# Fitting an antibody to a DUF951 protein

How does an antibody grip loops rich in glycine and cysteine, where there is much backbone and little side chain to hold? That is the problem posed by this site on a DUF951 domain-containing protein from Chloroflexota.

Target sequence: MSQESTPQEPSVQPGDLVTLRKPHPCGSRQWVVSRIGADIGLTCTGCGRTVLLPRHEFRGKVQHITRRPEG

Starting antibody Fv: VH: EVKLQESGPGLVAPSQSLSITCTVSGFSLTDFLVNWVRQPPGKGLEWLGMIVGDIYTSYNSALKSRLSISKDNSKSQVFLKMNSLQTDDTARYYCARLSYGDEEGDGSYWGQGTSVTVSS VL: DIELTQSPASLAVSLGQRATISCRASKSLTNNGKDQLFWYQQKPGQPPKLLIYLASNRASGVPDRFWGSGSGTDFTLNIHPVEEEDAATYYCQHKPDDPSTFGAGTKLEIK

Co-folded model of the target and the binder:
């Protein structure tokens, strides 16, 4: 299980919706990917607050990713 | 002091477009979401949409094809555009910063609304 | 989309009595242990005012005679004792999913 066994980090783009395991203080479960870099920037759809997660934290907290279609 | 104020055209002919500007003060649009809500005369509240993270827009499903929401953070303005107006789009249009739960006291701030009449 | 059904559409209550207003969601509003249900009061000629957030928490400045209860899909707003100033229309709203919706409203009149 040594080669293709390690999946890449979840692939996300700005505008994608993600559901996180950890509760947000406002109770919303959905976040918009607002930027991609060394960290993943997420904006809460419930309250509009932004957080930056290191990629390893993002991987551990992400439950579901929905690719945002254009239009 | 948190304030929101809508500015719109008042009267619009059928089939034309509506543009309304929400100007906010007392908070930053990078920190809080502004929602658009309308209320036809004598009827209930209808959520229209919002913009999240400068990119993602969420719209009322029945109106999605006619709505466009954008914002300018530096001007503290949020914009609502609605195309192909019909007489049943006559309503008072509000922008509002709605509650997020346990972060702030009442947390709900509404503009006074702007009346839009669609009539020939 | 989530539908919110409010009942009754209107009610008339005597001063000092209890008003109970129902809001039922077409699917659970529980998200991360919190019920994403909000109650608003709207008096004629005014924008709505938040009363209850996250199903059961009173907003700042809201009197104790207002309280919310319920979870999942079934929610209630209670007003007791009803006072003359409570004559208004009450709306529920949800926000756990995109898009948000309001209930159709319940008009409370004082006998």

All structures and outcomes here come from computation, not from experiment. Numbering is sequential along each chain, without an antibody numbering scheme. Binder residues are marked heavy or light, and unmarked residues belong to the target. Each step is compared with the reference, the best design so far.

## The rim of the heavy-chain site

Problem 1. Heavy Asp31 grazes Cys47, Gly48 and Arg49, and heavy Glu104 grazes Arg49. Would you expect heavy D31G with E104K to destabilise the complex?

Solution. No, stability likely stays about the same, and the reference stands. The glycine keeps the faint contacts, the lysine finds no steady partner, and some contacts elsewhere lapse. Neither acid seems essential in this pose.

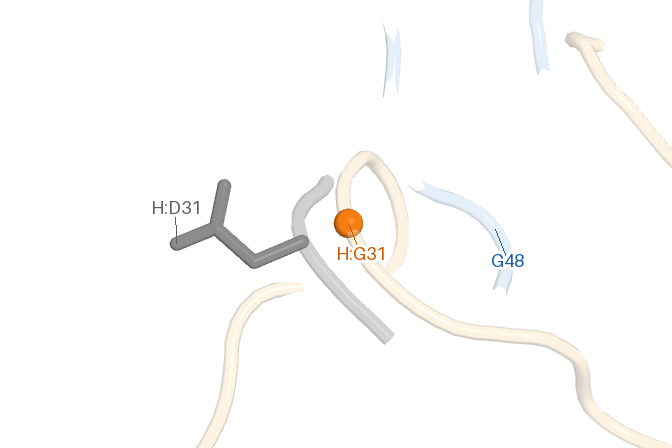
Heavy D31G beside target Gly48, with the old side chain gray, the new one orange and the target blue. In every panel, a dashed line is a polar contact in that particular model; some don't hold up in repeat predictions, and the text doesn't count them.

Problem 2. Heavy Tyr100 rests on Gly46 and Cys47, while light Leu54 brushes Cys26. Does heavy Y100I with light L54V improve predicted binding?

Solution. No, it is roughly neutral and is not kept. The isoleucine still covers Cys47, the valine makes no lasting contact, and light Asp97 meets Gln30. An aromatic ring appears dispensable here.

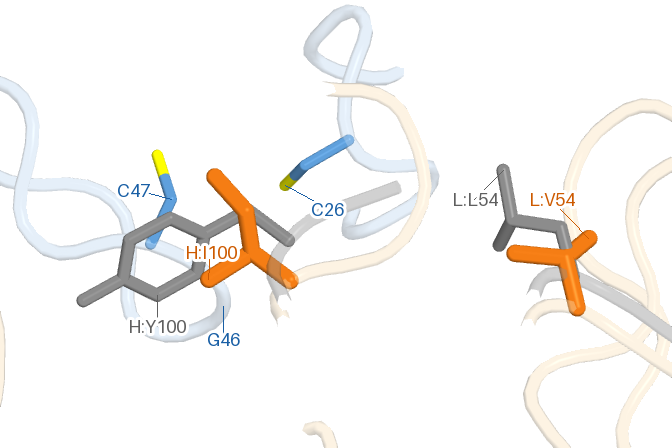
Heavy Y100I and light L54V with target Cys26, Gly46 and Cys47.

Problem 3. Heavy Leu33 lies against Cys47 and Gly48, and heavy Gly53 just reaches Thr43. Would a variant with heavy L33I and G53I outcompete the reference?

Solution. Plausibly not; they look evenly matched in the model, so the reference stays. Heavy Ile33 touches Thr45 and Gly48, heavy Ile53 covers Val32, Ser34 and Thr43, and light Pro96 meets Ser28. Losses elsewhere, at Thr45 and Cys26, may offset these gains.

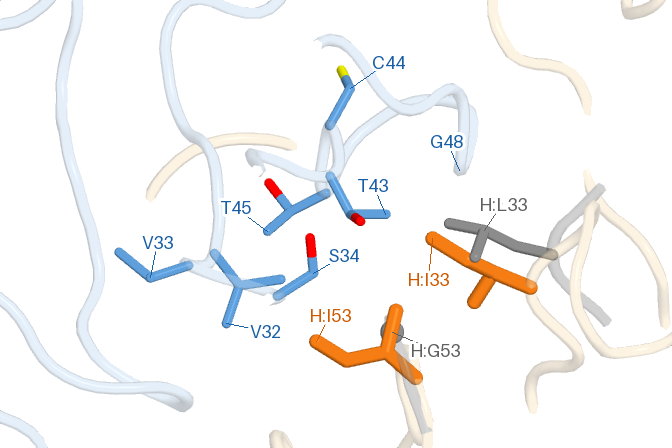
Heavy L33I and G53I with target Val32, Ser34, Thr43, Thr45 and Gly48.

## The hydrophobic patch and the cysteine loops

Problem 4. Heavy Tyr56 covers Leu17 and Val32. Light Lys34 hydrogen-bonds to the backbone of Pro25, and light Gln36 to that of Cys26 and Gly27; light Asp98 has no steady partner. Would you expect heavy Y56R with light K34R, Q36R and D98N to destabilise the complex?

Solution. Yes, the complex is likely destabilised, and the set is dropped. No reliable pose emerges. Placing a charge on a hydrophobic patch may be costly, but no single replacement can be blamed.

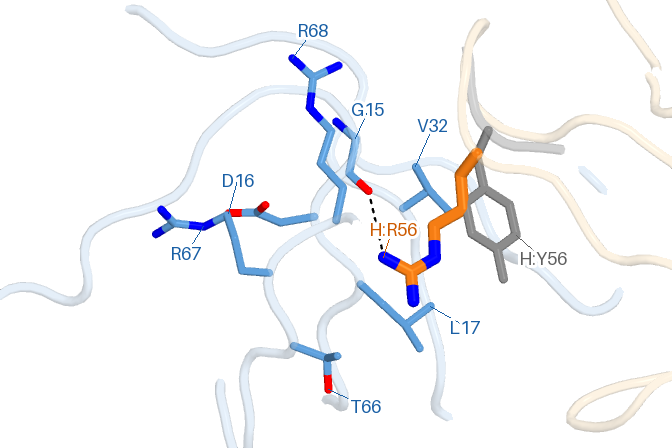
Heavy Y56R with target Leu17, Val32 and Arg68.

Problem 5. Heavy Leu33, in CDR-H1, sits against Cys47 and Gly48. Does heavy L33V improve predicted binding?

Solution. No, predicted binding worsens, so leucine stays. The variant's pose is uncertain, but valine is a carbon shorter and may fail to reach a glycine that offers no side chain in return.

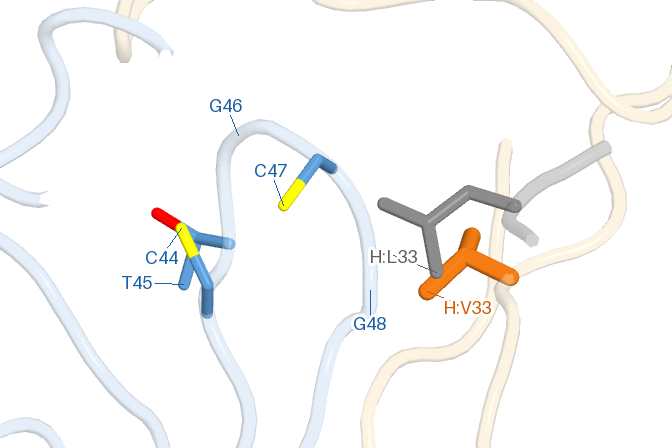
Heavy L33V beside the target stretch from Cys44 to Gly48.

Problem 6. Heavy Tyr100 contacts Gly46 and Cys47, and light Lys34 bonds to the Pro25 backbone. Would heavy Y100I with light K34V outcompete the reference?

Solution. Plausibly not; the prediction is about even, and the reference is unchanged. Both replacements seem tolerated, though without a dependable pose that reading is tentative.

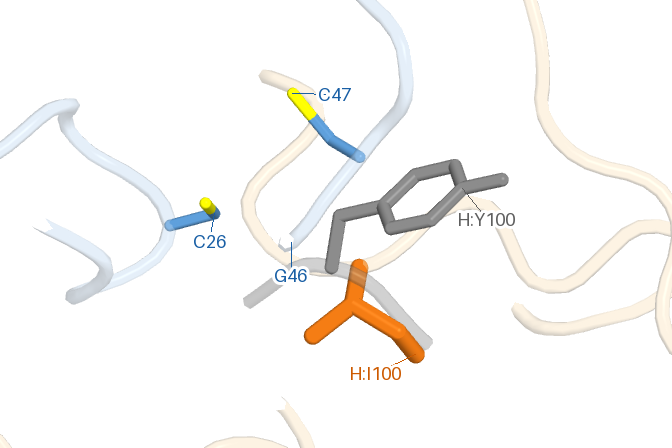
Heavy Y100I with target Cys26, Gly46 and Cys47.

Problem 7. Heavy Ile55, in CDR-H2, leans on Pro14 and Gly15. Light Asn31, in CDR-L1, hydrogen-bonds to the Gly27 backbone. Would you expect heavy I55L with light N31S to destabilise the complex?

Solution. No, the complex is likely stabilised, and this variant becomes the reference. The leucine keeps the same partners, while the serine retains the hydrogen bond and also nestles against Gly27. A shorter polar side chain may let the loops approach more closely, although either replacement could be responsible.

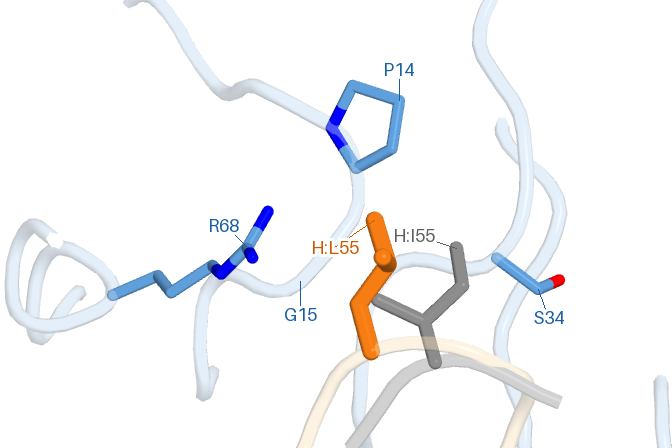
Heavy I55L with target Pro14 and Gly15.

Problem 8. Heavy Leu33 now touches Thr45, Cys47 and Gly48, and heavy Leu55 touches Pro14 and Gly15. Light Asn32 meets Pro23, and light Lys95 bonds to the Cys26 backbone. Does combining heavy L33H and L55Q with light N32L and K95F improve predicted binding?

Solution. No, it makes predicted binding worse and is discarded. The new contacts cannot be placed with confidence. Polar groups replacing both leucines may hurt, as may a phenylalanine side chain unable to donate lysine's hydrogen bond.

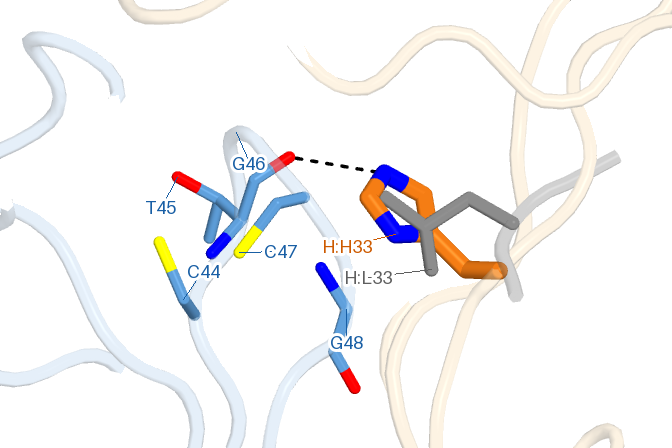
Heavy L33H with target Thr45, Cys47 and Gly48.

Problem 9. Heavy Leu33 still fits against Thr45, Cys47 and Gly48. Would the heavy L33Y variant outcompete the reference?

Solution. No, it is predicted to lose by a wide margin. There is no trustworthy pose, but tyrosine is probably too bulky to lie so close to the target backbone. Together with the valine result, this suggests a narrow size window.

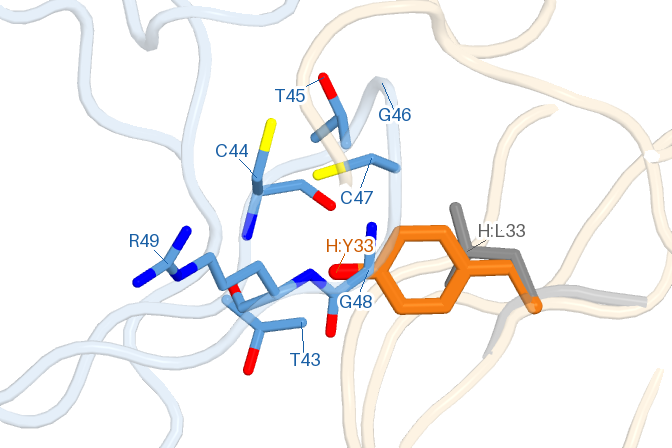
Heavy L33Y laid onto the earlier design's pose, beside target Thr43 through Arg49.

## The CDR3 loops and their neighbours

Problem 10. Light Gln36 rests on Gly27, while heavy Leu98, light Pro96 and light Pro99 make no steady target contact. Would you expect heavy L98I with light Q36R, P96G and P99S to destabilise the complex?

Solution. No, it is likely stabilised, and all four enter the reference. The pose shifts: light Arg36 lies on Gly46, heavy Ile98 brushes Cys47 and Gly48, light Gly96 brushes Thr45 and Gly46, and light Ser99 stays unengaged. Heavy Asp31 gains a salt bridge to Arg35 and a backbone hydrogen bond to Thr50, and heavy Tyr56 reaches Thr45. Some other heavy-chain packing at Pro14, Thr45 and Cys47 is lost.

Removing the prolines may let CDR-L3 relax and the antibody reseat itself, but the credit belongs to the group. Light Q36R also appears in the losing set of step 4, which shows how little a combined result says about one member.

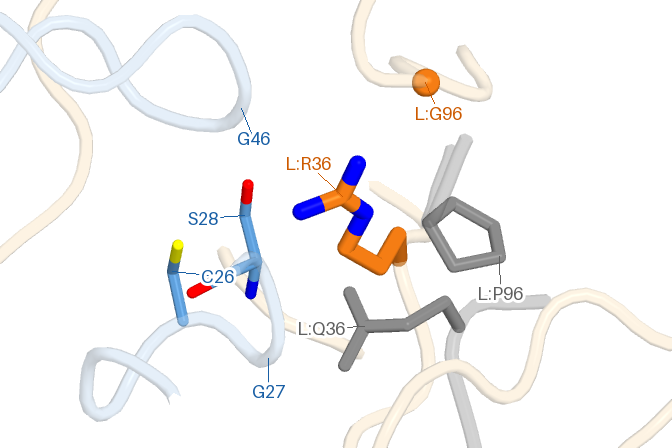
Light Q36R and P96G with target Cys26, Gly27, Ser28 and Gly46.

Problem 11. Heavy Ile98 skims Cys47 and Gly48. Heavy Tyr100 presses on Cys47, and their backbones share a hydrogen bond. Does heavy I98N with Y100E improve predicted binding?

Solution. No, predicted binding is far worse, and the pair is dropped. The geometry is unresolved. Asparagine may undermine the packing of CDR-H3, and glutamate may put an unpaired charge against the cysteine loop.

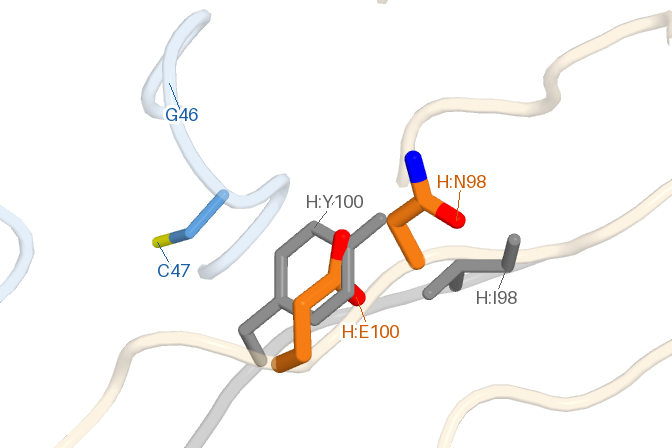
Heavy Y100E and I98N with target Gly46 and Cys47.

Problem 12. Heavy Asp31 pairs with Arg35 and bonds through its backbone to Thr43 and Thr50. Heavy Tyr56 contacts Leu17, Val32, Thr45 and Arg68 and hydrogen-bonds to Gln30. Heavy Tyr100 holds Cys47, and light Ser31 bonds to Gly27. Would heavy D31N, Y56P and Y100A with light S31D outcompete the reference?

Solution. No, it would plausibly lose heavily, and the model settles on no clear pose. Removing both rings takes away much packing surface, and proline may distort CDR-H2, though the individual effects cannot be separated.

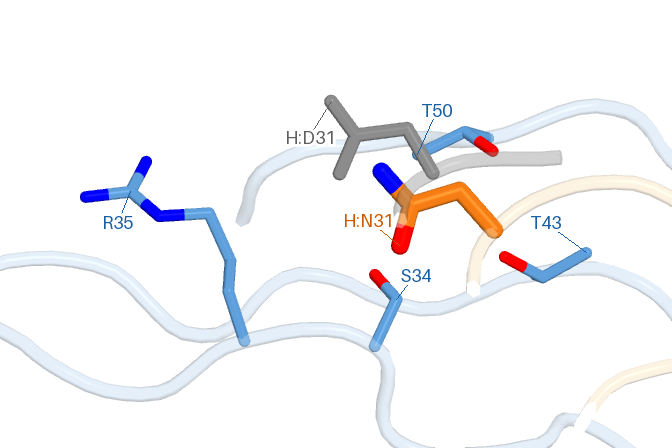
Heavy D31N with target Ser34, Arg35, Thr43 and Thr50.

Problem 13. Heavy Thr30 only grazes Ser34 and Arg35. Would you expect heavy T30I to destabilise the complex?

Solution. No, stability is likely about the same, and threonine stays. The isoleucine just reaches Thr50, while light Leu54 loses its contact with Cys26. This position seems too peripheral for extra hydrophobic surface to pay.

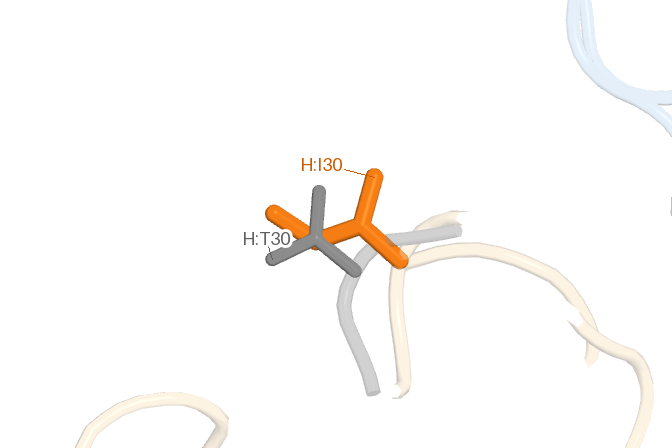
Heavy T30I, with the old binder laid onto the new pose and no target residue near enough to draw.

Problem 14. Light Gly96 skims Thr45 and Gly46, and light Asp98 hydrogen-bonds to Gln30. Does light G96D with D98T improve predicted binding?

Solution. No, it is roughly neutral and is not carried forward. Light Asp96 brushes Thr45 and the bond to Gln30 disappears. Light Asp97 settles against Thr45, perhaps making up the loss.

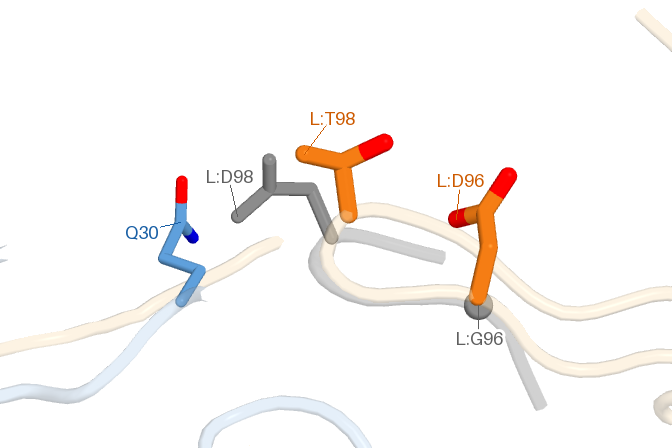
Light G96D and D98T with target Gln30.

## The heavy chain across the target's strands

Problem 15. Heavy Tyr56 spans Leu17, Val32, Thr45 and Arg68 and bonds to Gln30, while heavy Ile98 grazes Cys47 and Gly48. Would heavy Y56R with I98L outcompete the reference?

Solution. No, it is predicted to fall far behind, with no credible pose. Arginine would bring positive charge onto a hydrophobic patch beside Arg68. That reading fits step 4, but the return to leucine may also contribute.

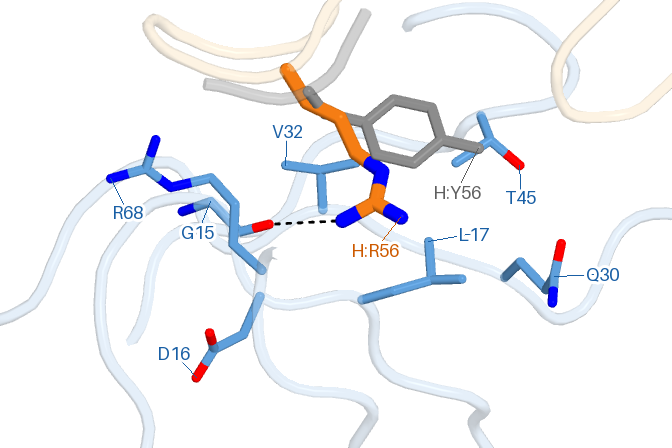
Heavy Y56R with target Leu17, Gln30, Val32, Thr45 and Arg68.

Problem 16. Heavy Ser99, in CDR-H3, scarcely reaches Cys47 and Gly48. Would you expect heavy S99L to destabilise the complex?

Solution. No, the complex is likely stabilised, and this becomes the reference. The leucine lies against Gly48, although heavy Glu103 loses its packing with Arg49. As the only replacement, it earns the credit, probably by filling space over the glycine that serine leaves empty.

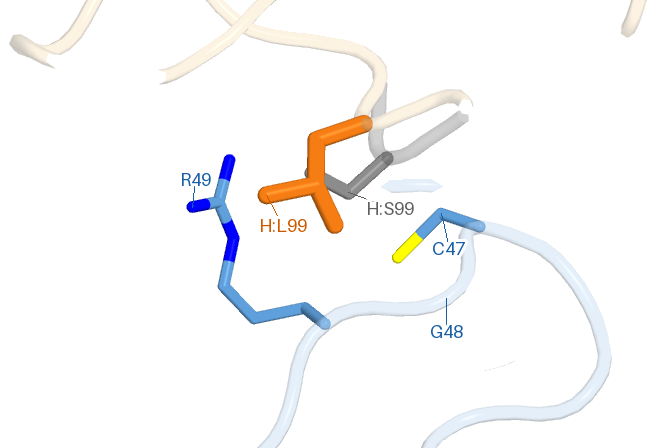
Heavy S99L with target Cys47, Gly48 and Arg49.

Problem 17. Heavy Leu33 touches Thr45 and Gly48, and heavy Tyr56 covers Leu17, Val32, Thr45 and Arg68. Heavy Glu103 grazes Arg49, and light Leu54 rests on Cys26. Does combining heavy L33N, Y56F and E103R with light L54E improve predicted binding?

Solution. No, predicted binding is much worse, and the reference stands. No firm pose shows why. Lost leucine packing and repulsion from Arg49 are both plausible, so the cost of removing the tyrosine hydroxyl remains unknown.

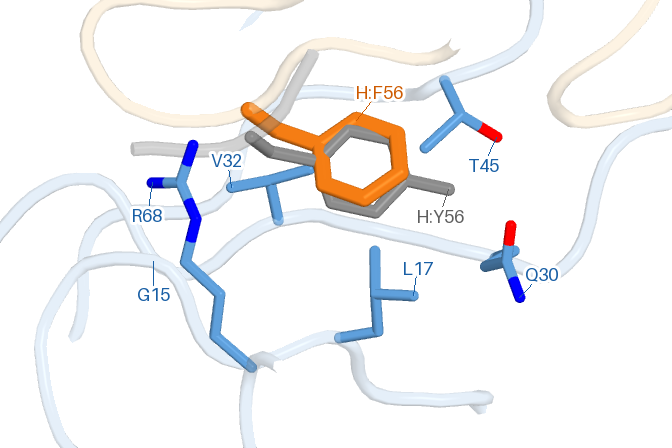
Heavy Y56F with target Leu17, Gln30, Val32, Thr45 and Arg68.

Problem 18. Heavy Asp31 forms a salt bridge with Arg35 and meets Thr50 through packing and a backbone hydrogen bond. Heavy Leu99 covers Gly48. Would heavy D31G with L99I outcompete the reference?

Solution. Yes, in the model it plausibly would, and both are kept. Heavy Gly31 gives up the salt bridge but bonds through its backbone to Thr43, and heavy Ile99 covers Gly48 and Arg49. Heavy Phe32 meets Thr50, heavy Tyr100 regains its backbone bond with Cys47, and heavy Glu103 returns to Arg49. Closer seating may outweigh the lost charge pair, though neither replacement is tested alone.

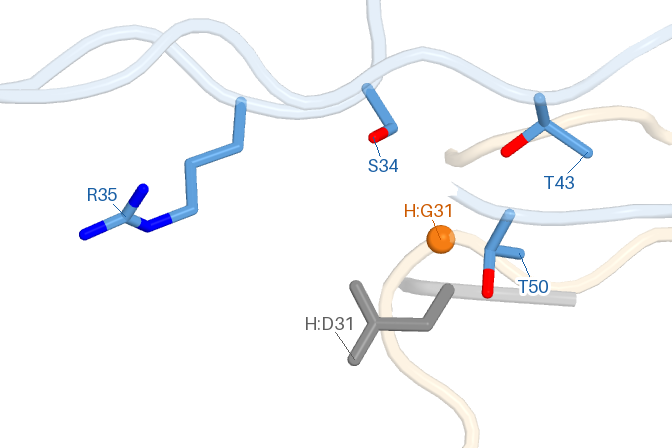
Heavy D31G with target Ser34, Arg35, Thr43 and Thr50.

## The whole interface

The design from step 18 is the best overall and is predicted to bind far better than the start. It carries heavy D31G, I55L, L98I and S99I, with light N31S, Q36R, P96G and P99S, and its interface is modelled with confidence.

Final sequence: VH: EVKLQESGPGLVAPSQSLSITCTVSGFSLTGFLVNWVRQPPGKGLEWLGMIVGDLYTSYNSALKSRLSISKDNSKSQVFLKMNSLQTDDTARYYCARIIYGDEEGDGSYWGQGTSVTVSS VL: DIELTQSPASLAVSLGQRATISCRASKSLTSNGKDRLFWYQQKPGQPPKLLIYLASNRASGVPDRFWGSGSGTDFTLNIHPVEEEDAATYYCQHKGDDSSTFGAGTKLEIK

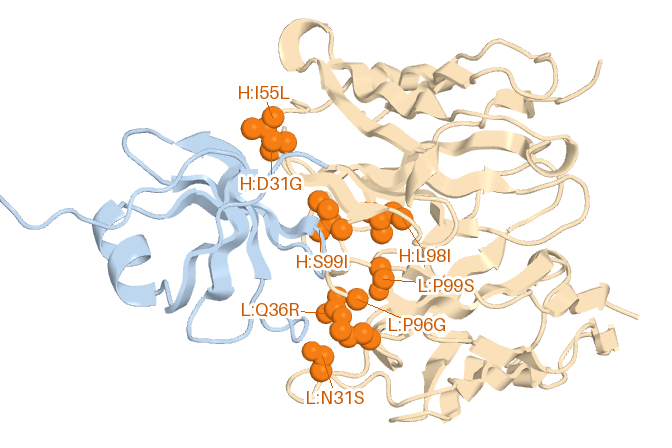
The final complex, with the target pale blue, the binder pale orange and side chains that differ from the start as orange spheres.

The predictions favour medium-sized aliphatic side chains around Gly48: leucine at heavy 33, and leucine or isoleucine at heavy 99. They also favour heavy Tyr56 over Leu17 and Val32, flanked by heavy Val52 and Leu55. Heavy Tyr100 pairs with the Cys47 backbone, glycine serves at heavy 31 alongside heavy Ile99, and the acidic heavy Glu103 and Asp106 balance Arg49.

On the light chain, the favoured design relies largely on hydrogen-bonding side chains. Light Ser31, Asn32, Arg36 and Lys95 engage the backbone of the cysteine loops, while light Asp97 and Asp98 bond to Ser28 and Gln30 respectively.

The predictions most clearly disfavour shrinking heavy 33 to valine or enlarging it to tyrosine. On the weaker evidence of combined replacements, they also argue against polar residues at heavy 33 or 98, arginine or proline at heavy 56, glutamate or alanine at heavy 100, and arginine at heavy 103, facing Arg49.